# Reading an antibody interface on a Spy/CpxP chaperone

The binder, an antibody Fv, covers a helical surface of a Spy/CpxP family protein refolding chaperone from Rivihabitans pingtungensis. This surface is mostly charged and polar, with a few hydrophobic side chains among the rest. All structures and binding effects here are model predictions, not experimental findings.

Target sequence: MGHHAMMDPAKVDARLDKLKTDLKLTSAQQGAWQRYAGFVREQAKQHREQFDKMREQTPPAHAPERLERMSEHMQLRMKSLEAMKEETRRFYDGLSESQKATFDQAMPQPRQGKRG

Starting design: VH: EVQLQESGPSLVKPSQTLSLTCSVTGDSITRDDWSWIRKFPGNKLEYMGYIKYKGSIYYHPSLKSRISITRDTSKNQHYLQLSSVTTEDTATYYCANDKKGYWGEGTLVTVSA VL: DIVLTQSPATLSVTPGDSVSLSCRASQSVINFLHWYQQKSHESPRLLIKYARLSMSGIPSRFSGSGSGTDFTLSINSVETEDFGMYFCQQDVKEPYTFGGGTKLEIK

The two are predicted to dock like this:
Amino acid sequence: MGHHAMMDPAKVDARLDKLKTDLKLTSAQQGAWQRYAGFVREQAKQHREQFDKMREQTPPAHAPERLERMSEHMQLRMKSLEAMKEETRRFYDGLSESQKATFDQAMPQPRQGKRG
Amino acid sequence: EVQLQESGPSLVKPSQTLSLTCSVTGDSITRDDWSWIRKFPGNKLEYMGYIKYKGSIYYHPSLKSRISITRDTSKNQHYLQLSSVTTEDTATYYCANDKKGYWGEGTLVTVSA
Amino acid sequence: DIVLTQSPATLSVTPGDSVSLSCRASQSVINFLHWYQQKSHESPRLLIKYARLSMSGIPSRFSGSGSGTDFTLSINSVETEDFGMYFCQQDVKEPYTFGGGTKLEIK
């Protein structure tokens, strides 16, 4: 259920807009931001499209093929996570220490109780 | 700045083992993934395999019986060995961190009697 | 294996022309499609990752588009340093594969 909010384009845009404001980026950092924000938006779009496509497809009739489809889906999720890790590191490494702290606070923590 | 440089023989005889070294400067090889890619005559590129930062390895299935990718973290180097070579293995060999776009200069290896 | 088919094989243009290079995948690669340039006697240069995201230092005249199976690299107003080979590459599913390339040459 936490992933549903991240797939919603309006919620992704709102999170990115708030993060940009809170980071107080310099003009030298704007290009790196545009790359990062563009990547996050595209990944959310692709994740939503893949989720919708999987829901619309007729499930395979037999159990082994259903497990194969689930395995393929999970592998794509892992590729997407690796891409997110790489692009996040690229942007993060160009931040000041105070900006890094701001970035760290903005990242969702899905199972740590009520954090906001 | 991360730099990669391939080294090894430029001529190898059929049935021998091709051995190449990738020397990496500017970062530790234990912090990222490193790959070997070759370009055949005629501009065909083949992704041969990679070694992940934690040490796990992938090989292209067509090469699996002949290929070995290893590393020496103390020398900050990784290695390609390709056994039982034929003239079909003549290519320019690159080491790379292709995720970040870092490529070595490439080394042409000719397999010829 | 995922086959990437690039077209045209050769594209002859005059500097200042705008061009599009095609890459078609035999099955969906989502956005895990990357574009390289390789000039004579040089190593491949990564231009575009994830179909659309330019690498640092790549001129703005290069752009990528597409998703799934059909991808395009566009060069708006080709410059003389742009001539060379262009390859697409997928890393969604092993074995990772490259396209056969498009040669961009001066008319």
């Amino acid at each position: 259920m936490g992933h549903h909010a991240m797939m919603d384009p309006a919620k992704v845009d709102a999170r990115l807009d708030k993060l940009k404001t809170d980071l107080k980026l310099t003009s030298a950092q704007q290009g790196a931001w545009q790359r990062y924000a563009g990547f996050v938006r595209e990944q959310a779009k692709q994740h939503r499209e893949q989720f919708d496509k999987m829901r619309e497809q007729t499930p395979p009739a037999h159990a082994p093929e259903r497990l194969e489809r689930m395995s393929e889906h999970m592998q794509l999720r892992m590729k997407s996570l690796e891409a997110m890790k790489e692009e996040t590191r690229r942007f993060y490494d160009g931040l000041s220490e105070s900006q890094k702290a701001t970035f760290d606070q903005a990242m969702p923590q899905p199972r740590q109780g009520k954090r906001g | 700045e991360v730099q990669l440089q391939e080294s090894g023989p430029s001529l190898v005889k059929p049935s021998q083992t091709l051995s190449l070294t990738c020397s990496v400067t500017g970062d530790s090889i234990t912090r990222d993934d490193w790959s070997w890619i070759r370009k055949f005559p005629g501009n065909k590129l083949e992704y041969m395999g990679y070694i992940k930062y934690k040490g796990s390895i992938y090989y292209h299935p067509s090469l699996k019986s002949r290929i070995s990718i290893t590393r020496d973290t103390s020398k900050n180097q990784h290695y390609l060995q390709l056994s039982s070579v034929t003239t079909e293995d003549t290519a320019t060999y690159y080491c790379a961190n292709d995720k970040k776009g870092y490529w070595g200069e490439g080394t042409l290896v000719t397999v010829s009697a | 294996d995922i086959v990437l088919t690039q077209s045209p094989a050769t594209l002859s243009v005059t500097p200042g022309d705008s061009v599009s290079l095609s890459c078609r995948a035999s099955q969906s690669v989502i956005n895990f499609l990357h574009w390289y340039q390789q000039k004579s006697h040089e190593s491949p240069r990564l231009l575009i990752k994830y179909a659309r995201l330019s690498m640092s230092g790549i001129p703005s005249r290069f752009s990528g588009s597409g998703s799934g199976t059909d991808f395009t690299l566009s060069i708006n107003s080709v410059e003389t340093e742009d001539f060379g080979m262009y390859f697409c590459q997928q890393d969604v599913k092993e074995p990772y594969t490259f396209g056969g390339g498009t040669k961009l040459e001066i008319k």

Numbering is sequential along each chain. Binder residues carry a VH or VL label, and unlabelled residues belong to the target.

At the start, VL I30 lies against Q46 and L76, VL F32 against K79 and S80, and VL Y50 and VL L53 against F39. VL R52 forms a salt bridge with E42, and hydrogen bonds reach R35, Q43 and K79. Each mutant is compared with the parent, meaning the best design so far.

## 1. VL M55K

VL M55K comes out far behind in the prediction. The parent's methionine only grazes R35 and R90. The mutant cannot be placed on the target with confidence, so its contacts are unknown, but repulsion between lysine and these arginines is a likely cause.

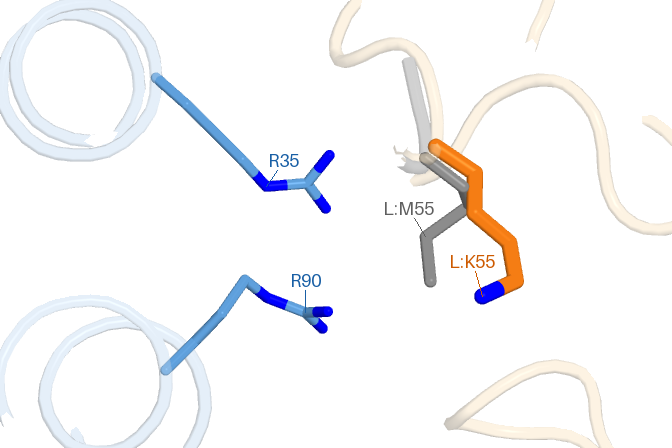
VL M55K, with the old side chain in gray, the new one in orange, and target residues R35 and R90 in blue. Throughout, dashed lines are the polar contacts of just the one model drawn; the discussion ignores those that don't recur across predictions.

## 2. VL Y50S

Computed binding goes down sharply with VL Y50S. Tyrosine rests against F39, A83 and E87, whereas the serine mutant has no reliable bound arrangement. Serine keeps a hydroxyl but is probably too small to fill the ring's space.

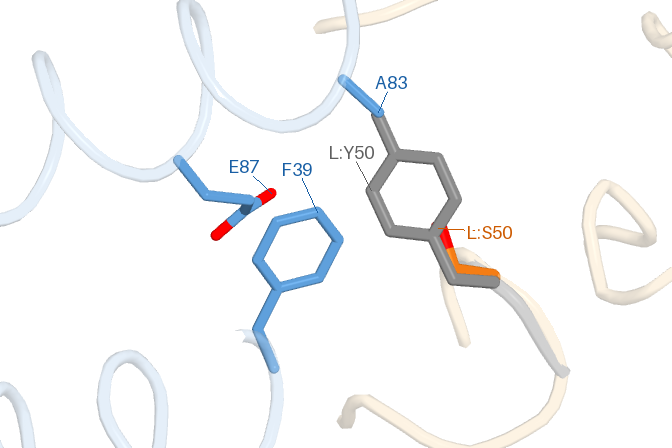
VL Y50S laid onto the parent's pose, with target residues F39, A83 and E87.

## 3. VL N31L

VL N31L leaves predicted binding about the same, and the parent stays. Asparagine's hydrogen bond to Q43 gives way to leucine packing against E42 and Q46. The gain and the loss appear to cancel.

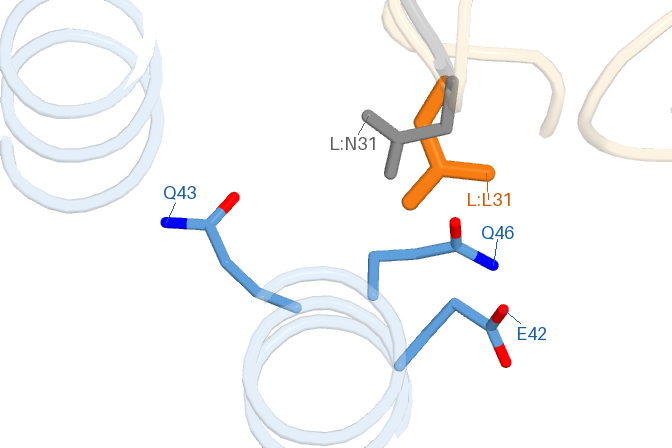
VL N31L beside target residues E42, Q43 and Q46.

## 4. VL M55E

VL M55E is predicted to bind better and becomes the parent. Where methionine hardly reached R35 and R90, glutamate forms salt bridges with them. Set beside the lysine result, this suggests that the arginines call for a negative partner.

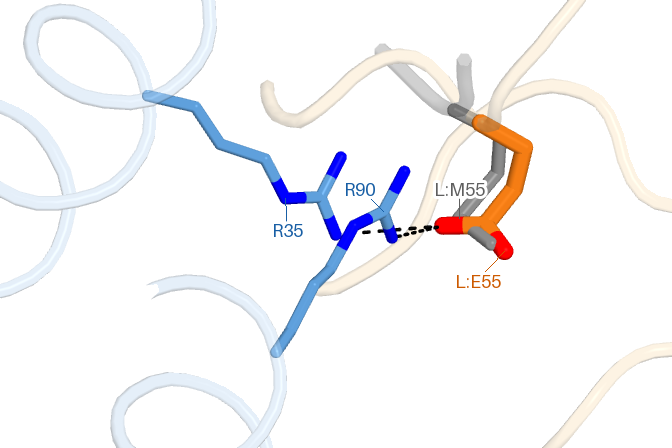
VL M55E with target residues R35 and R90.

## 5. VL S54T

With VL S54T, computed binding is essentially unchanged, so the swap is not kept. Both serine and threonine hydrogen-bond to R35 through their backbone, a contact that needs no particular side chain.

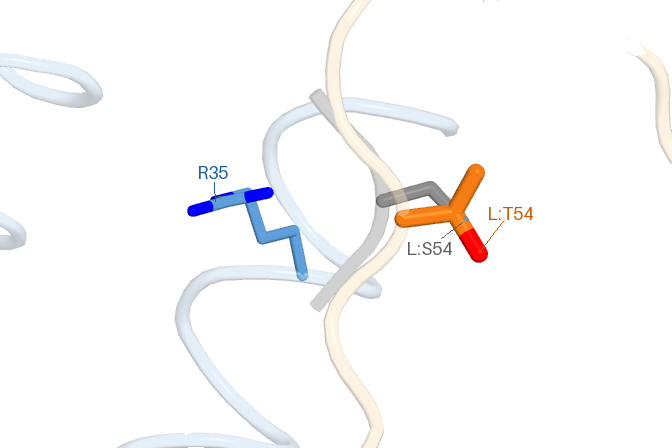
VL S54T next to target residue R35.

## 6. VL E55Q

VL E55Q makes the modelled interface deteriorate greatly. The salt bridges to R35 and R90 vanish, and glutamine finds no lasting contact. Elsewhere, VL I30 leaves Q50, VL L53 leaves R35, and VL Y50 loses a hydrogen bond to E86. Glutamine is nearly glutamate's shape but neutral, so charge is probably what matters here.

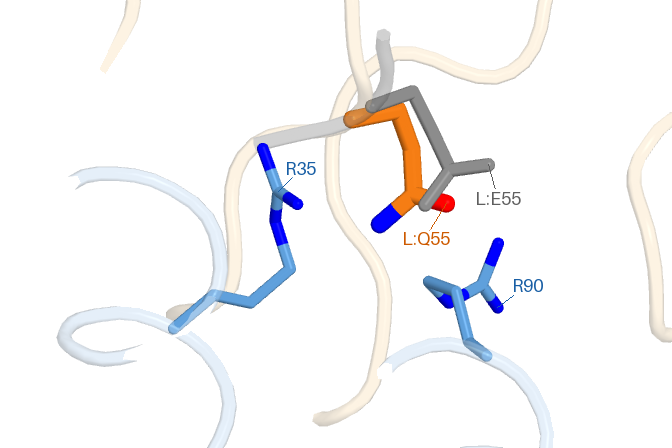
VL E55Q with target residues R35 and R90.

## 7. VH R31S

VH R31S comes out level in the prediction, leaving the parent in place. Neither arginine nor serine at this CDR-H1 position holds a steady contact with the target, which likely explains the indifference.

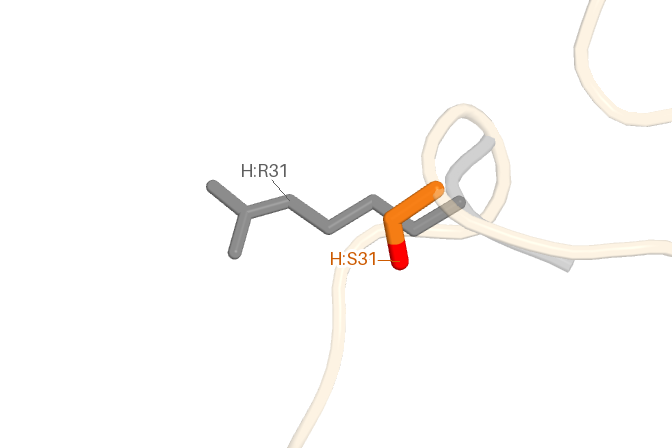
VH R31S, with no target residue near enough to draw.

## 8. VH K99F

VH K99F is computed to be roughly neutral and is not carried forward. The CDR-H3 lysine only brushes E86, while phenylalanine lies against E86, E87 and R90. However, E86 loses its salt bridge with VL K49 and its hydrogen bond with VL Y50. Like charges also draw together, VH D33 near E86 and VL R52 near K45. These costs may offset the added packing.

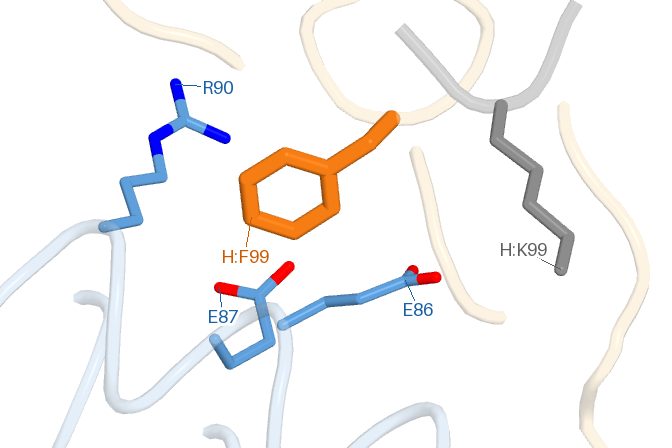
VH K99F with target residues E86, E87 and R90.

## 9. VH K99E

The VH K99E mutant is predicted to bind worse. In place of lysine's glancing contact, glutamate presses against E86. Bringing negative charges together is the probable penalty, since uncharged phenylalanine is tolerated at the same spot.

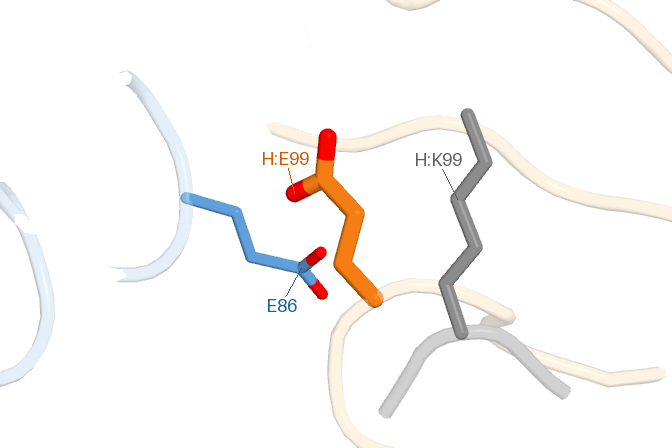
VH K99E beside target residue E86.

## 10. VL S56A

Predicted binding holds steady with VL S56A, and the parent is retained. Serine just skims R90, and alanine makes no persistent contact. In this parent there seems to be little to lose at this position.

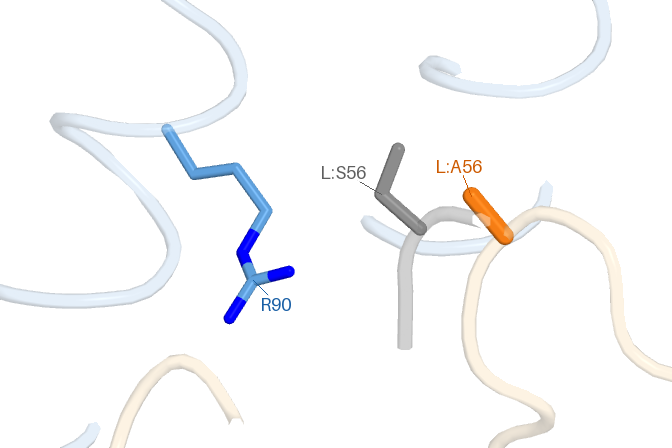
VL S56A near target residue R90.

## 11. VL F32L

VL F32L is computed to be unfavorable. Leucine packs against K79 as phenylalanine does, and VL E94 gains a salt bridge to that lysine. Yet VL I30 loses its packing with Q46, and VL D91 its backbone hydrogen bond to K79. The aromatic ring may help hold neighboring parts of CDR-L1 and CDR-L3 in position.

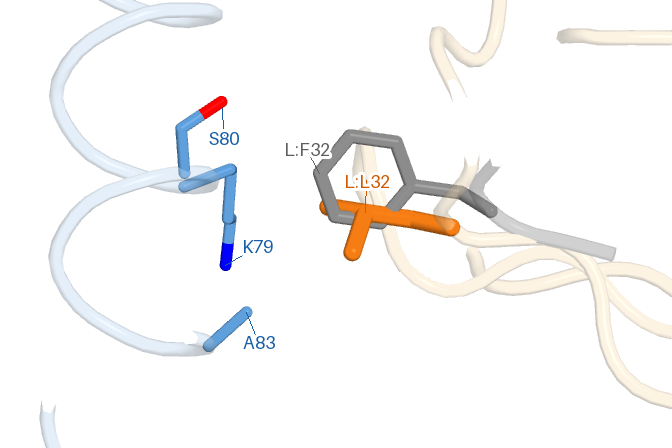
VL F32L with target residues K79, S80 and A83.

## 12. VL S54K

VL S54K makes no real difference to computed binding and is set aside. The backbone hydrogen bond to R35 survives again. That serine, threonine and lysine fare alike suggests that the main chain does the work here.

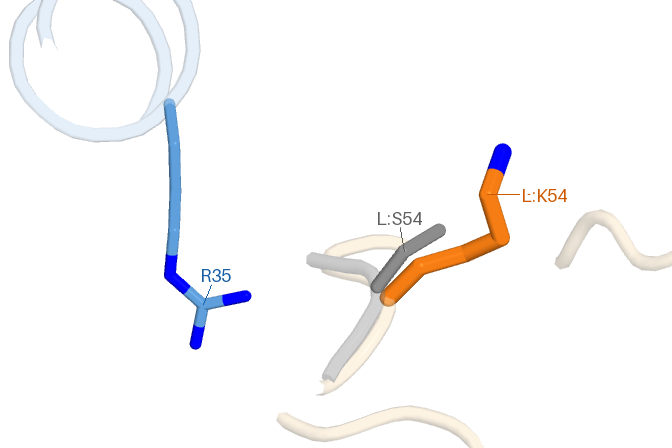
VL S54K next to target residue R35.

## 13. VL F32Y

With VL F32Y the modelled interface improves, and this swap joins VL M55E in the parent. The ring still lies against K79, while the added hydroxyl allows hydrogen bonds to Q43 and the backbone of S80. VL S56 also gains a hydrogen bond to R90. Tyrosine seems to suit the site because it keeps the aromatic packing while satisfying nearby polar groups.

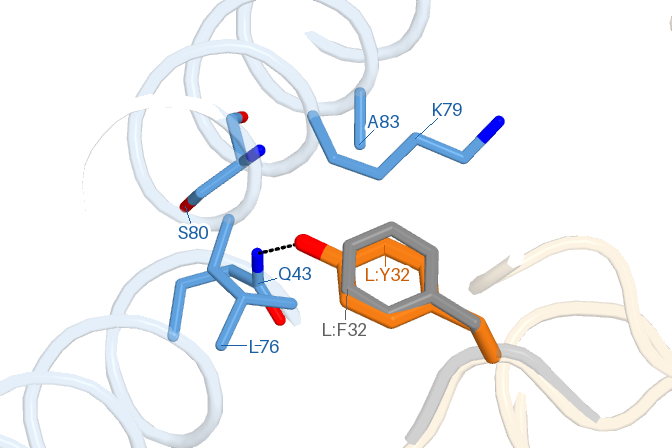
VL F32Y among target residues Q43, L76, K79, S80 and A83.

## 14. VL Y32T

VL Y32T is predicted to bind far worse. No trustworthy complex emerges to compare with tyrosine's contacts at Q43, K79 and S80. Threonine has a hydroxyl too, but presumably lacks the reach and flat surface of the ring, in keeping with the leucine result.

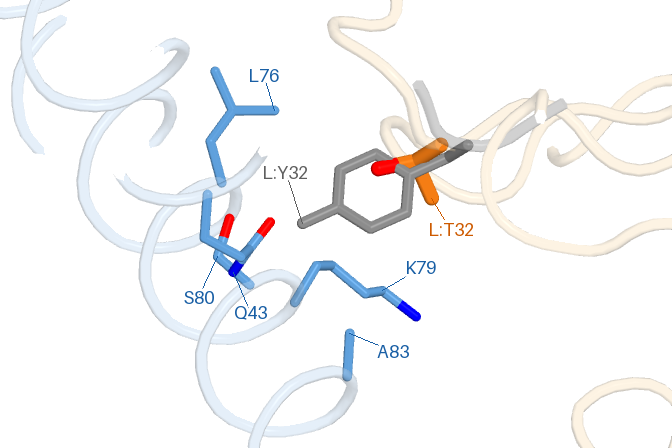
VL Y32T among target residues Q43, L76, K79, S80 and A83.

## 15. VL K49Y

The framework swap VL K49Y comes out well behind in the prediction, a large setback. Lysine's salt bridge to E86 is replaced by tyrosine packing against R35. Meanwhile, R35 loses its contacts with VL L53 and the VL S54 backbone, and R90 its hydrogen bond with VL S56. VL N31 gains packing with Q46, but VH D33 nears E86 and VL R52 nears K45, pairing like charges.

VH K99F also loses the E86 salt bridge, without a net penalty, so the wider disturbance of CDR-L2 probably contributes here.

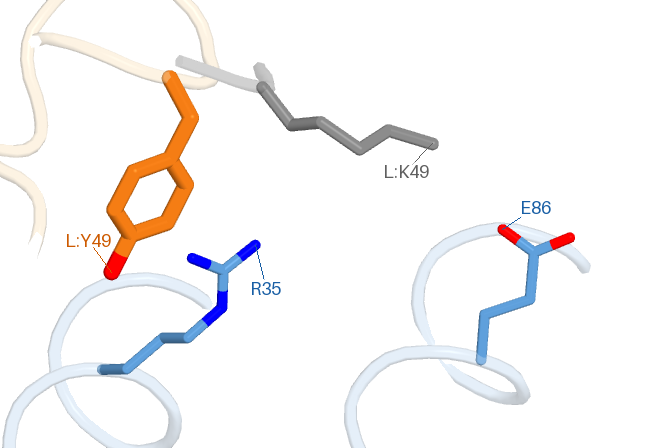
VL K49Y with target residues R35 and E86.

## 16. VL D91P

For VL D91P, computed binding goes down. The CDR-L3 aspartate holds K79 through a backbone hydrogen bond and a salt bridge, and proline keeps only the backbone bond. The missing charge pair is the simplest explanation, though proline may also constrain the loop.

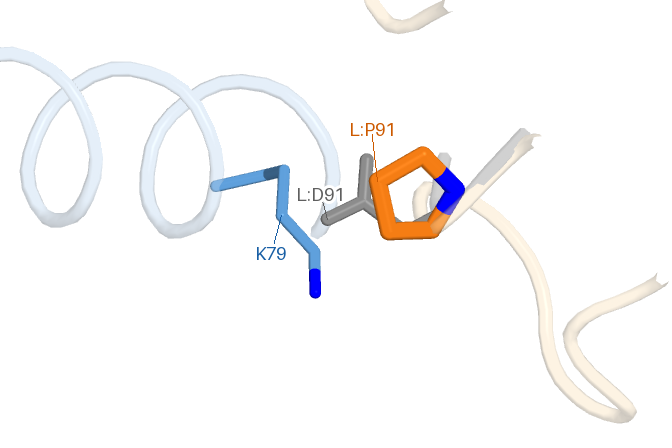
VL D91P beside target residue K79.

## 17. VL N31M

VL N31M comes out ahead in the prediction and is kept. Asparagine's hydrogen bond to Q43 is exchanged for methionine packing across F39, E42, Q43 and Q46. VL Y32 gives up its bond to the S80 backbone but now packs against and hydrogen-bonds to H47, and VL R52 adds packing with E42.

Long, flexible methionine may fit this stretch of helix better than branched leucine, which reaches only E42 and Q46. Leucine's result comes from an earlier parent, however, so the comparison is imperfect.

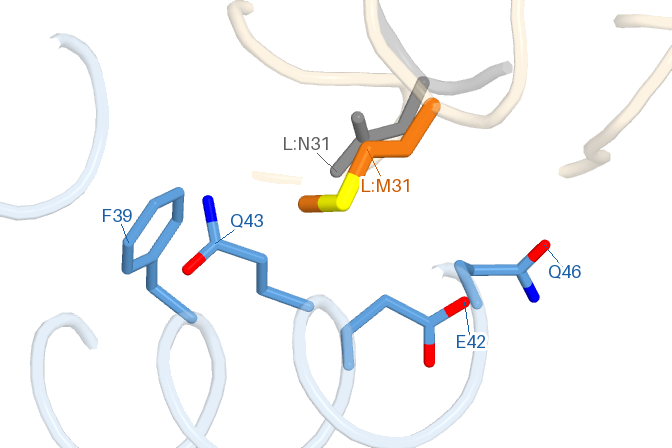
VL N31M with target residues F39, E42, Q43 and Q46.

## The final design

The best design overall carries VL N31M+F32Y+M55E. It is predicted to bind far better than the starting design, and its interface is modelled with confidence.

Final sequence: VH: EVQLQESGPSLVKPSQTLSLTCSVTGDSITRDDWSWIRKFPGNKLEYMGYIKYKGSIYYHPSLKSRISITRDTSKNQHYLQLSSVTTEDTATYYCANDKKGYWGEGTLVTVSA VL: DIVLTQSPATLSVTPGDSVSLSCRASQSVIMYLHWYQQKSHESPRLLIKYARLSESGIPSRFSGSGSGTDFTLSINSVETEDFGMYFCQQDVKEPYTFGGGTKLEIK

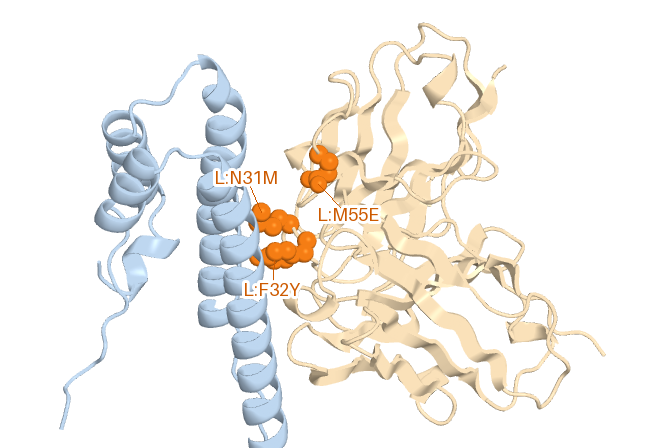
The whole final complex, with the target in pale blue, the binder in pale orange, and side chains that differ from the start as orange spheres.

## What this target wants from a binder

The predictions favor an interface carried by the VL loops, with charges matched locally. Glutamate at VL 55 pairs with R35 and R90, and aspartate at VL 91 with K79. Lysine is preferred to tyrosine at VL 49, near E86.

They also favor side chains large enough to lie along the helices. Tyrosine at VL 50 covers F39, A83 and E87. Tyrosine at VL 32 combines packing against K79 with hydrogen bonds to Q43 and H47, and methionine at VL 31 spans the surface from F39 to Q46. VL I30, VL R52 and VL L53 make contacts as well, although no swap tests them. The swaps tried at VL 54, VL 56 and VH 31 have little computed effect.

To preserve predicted binding, avoid a positive or neutral residue at VL 55, a negative one at VH 99 beside E86, proline at VL 91, and loss of the aromatic ring at VL 32 or VL 50.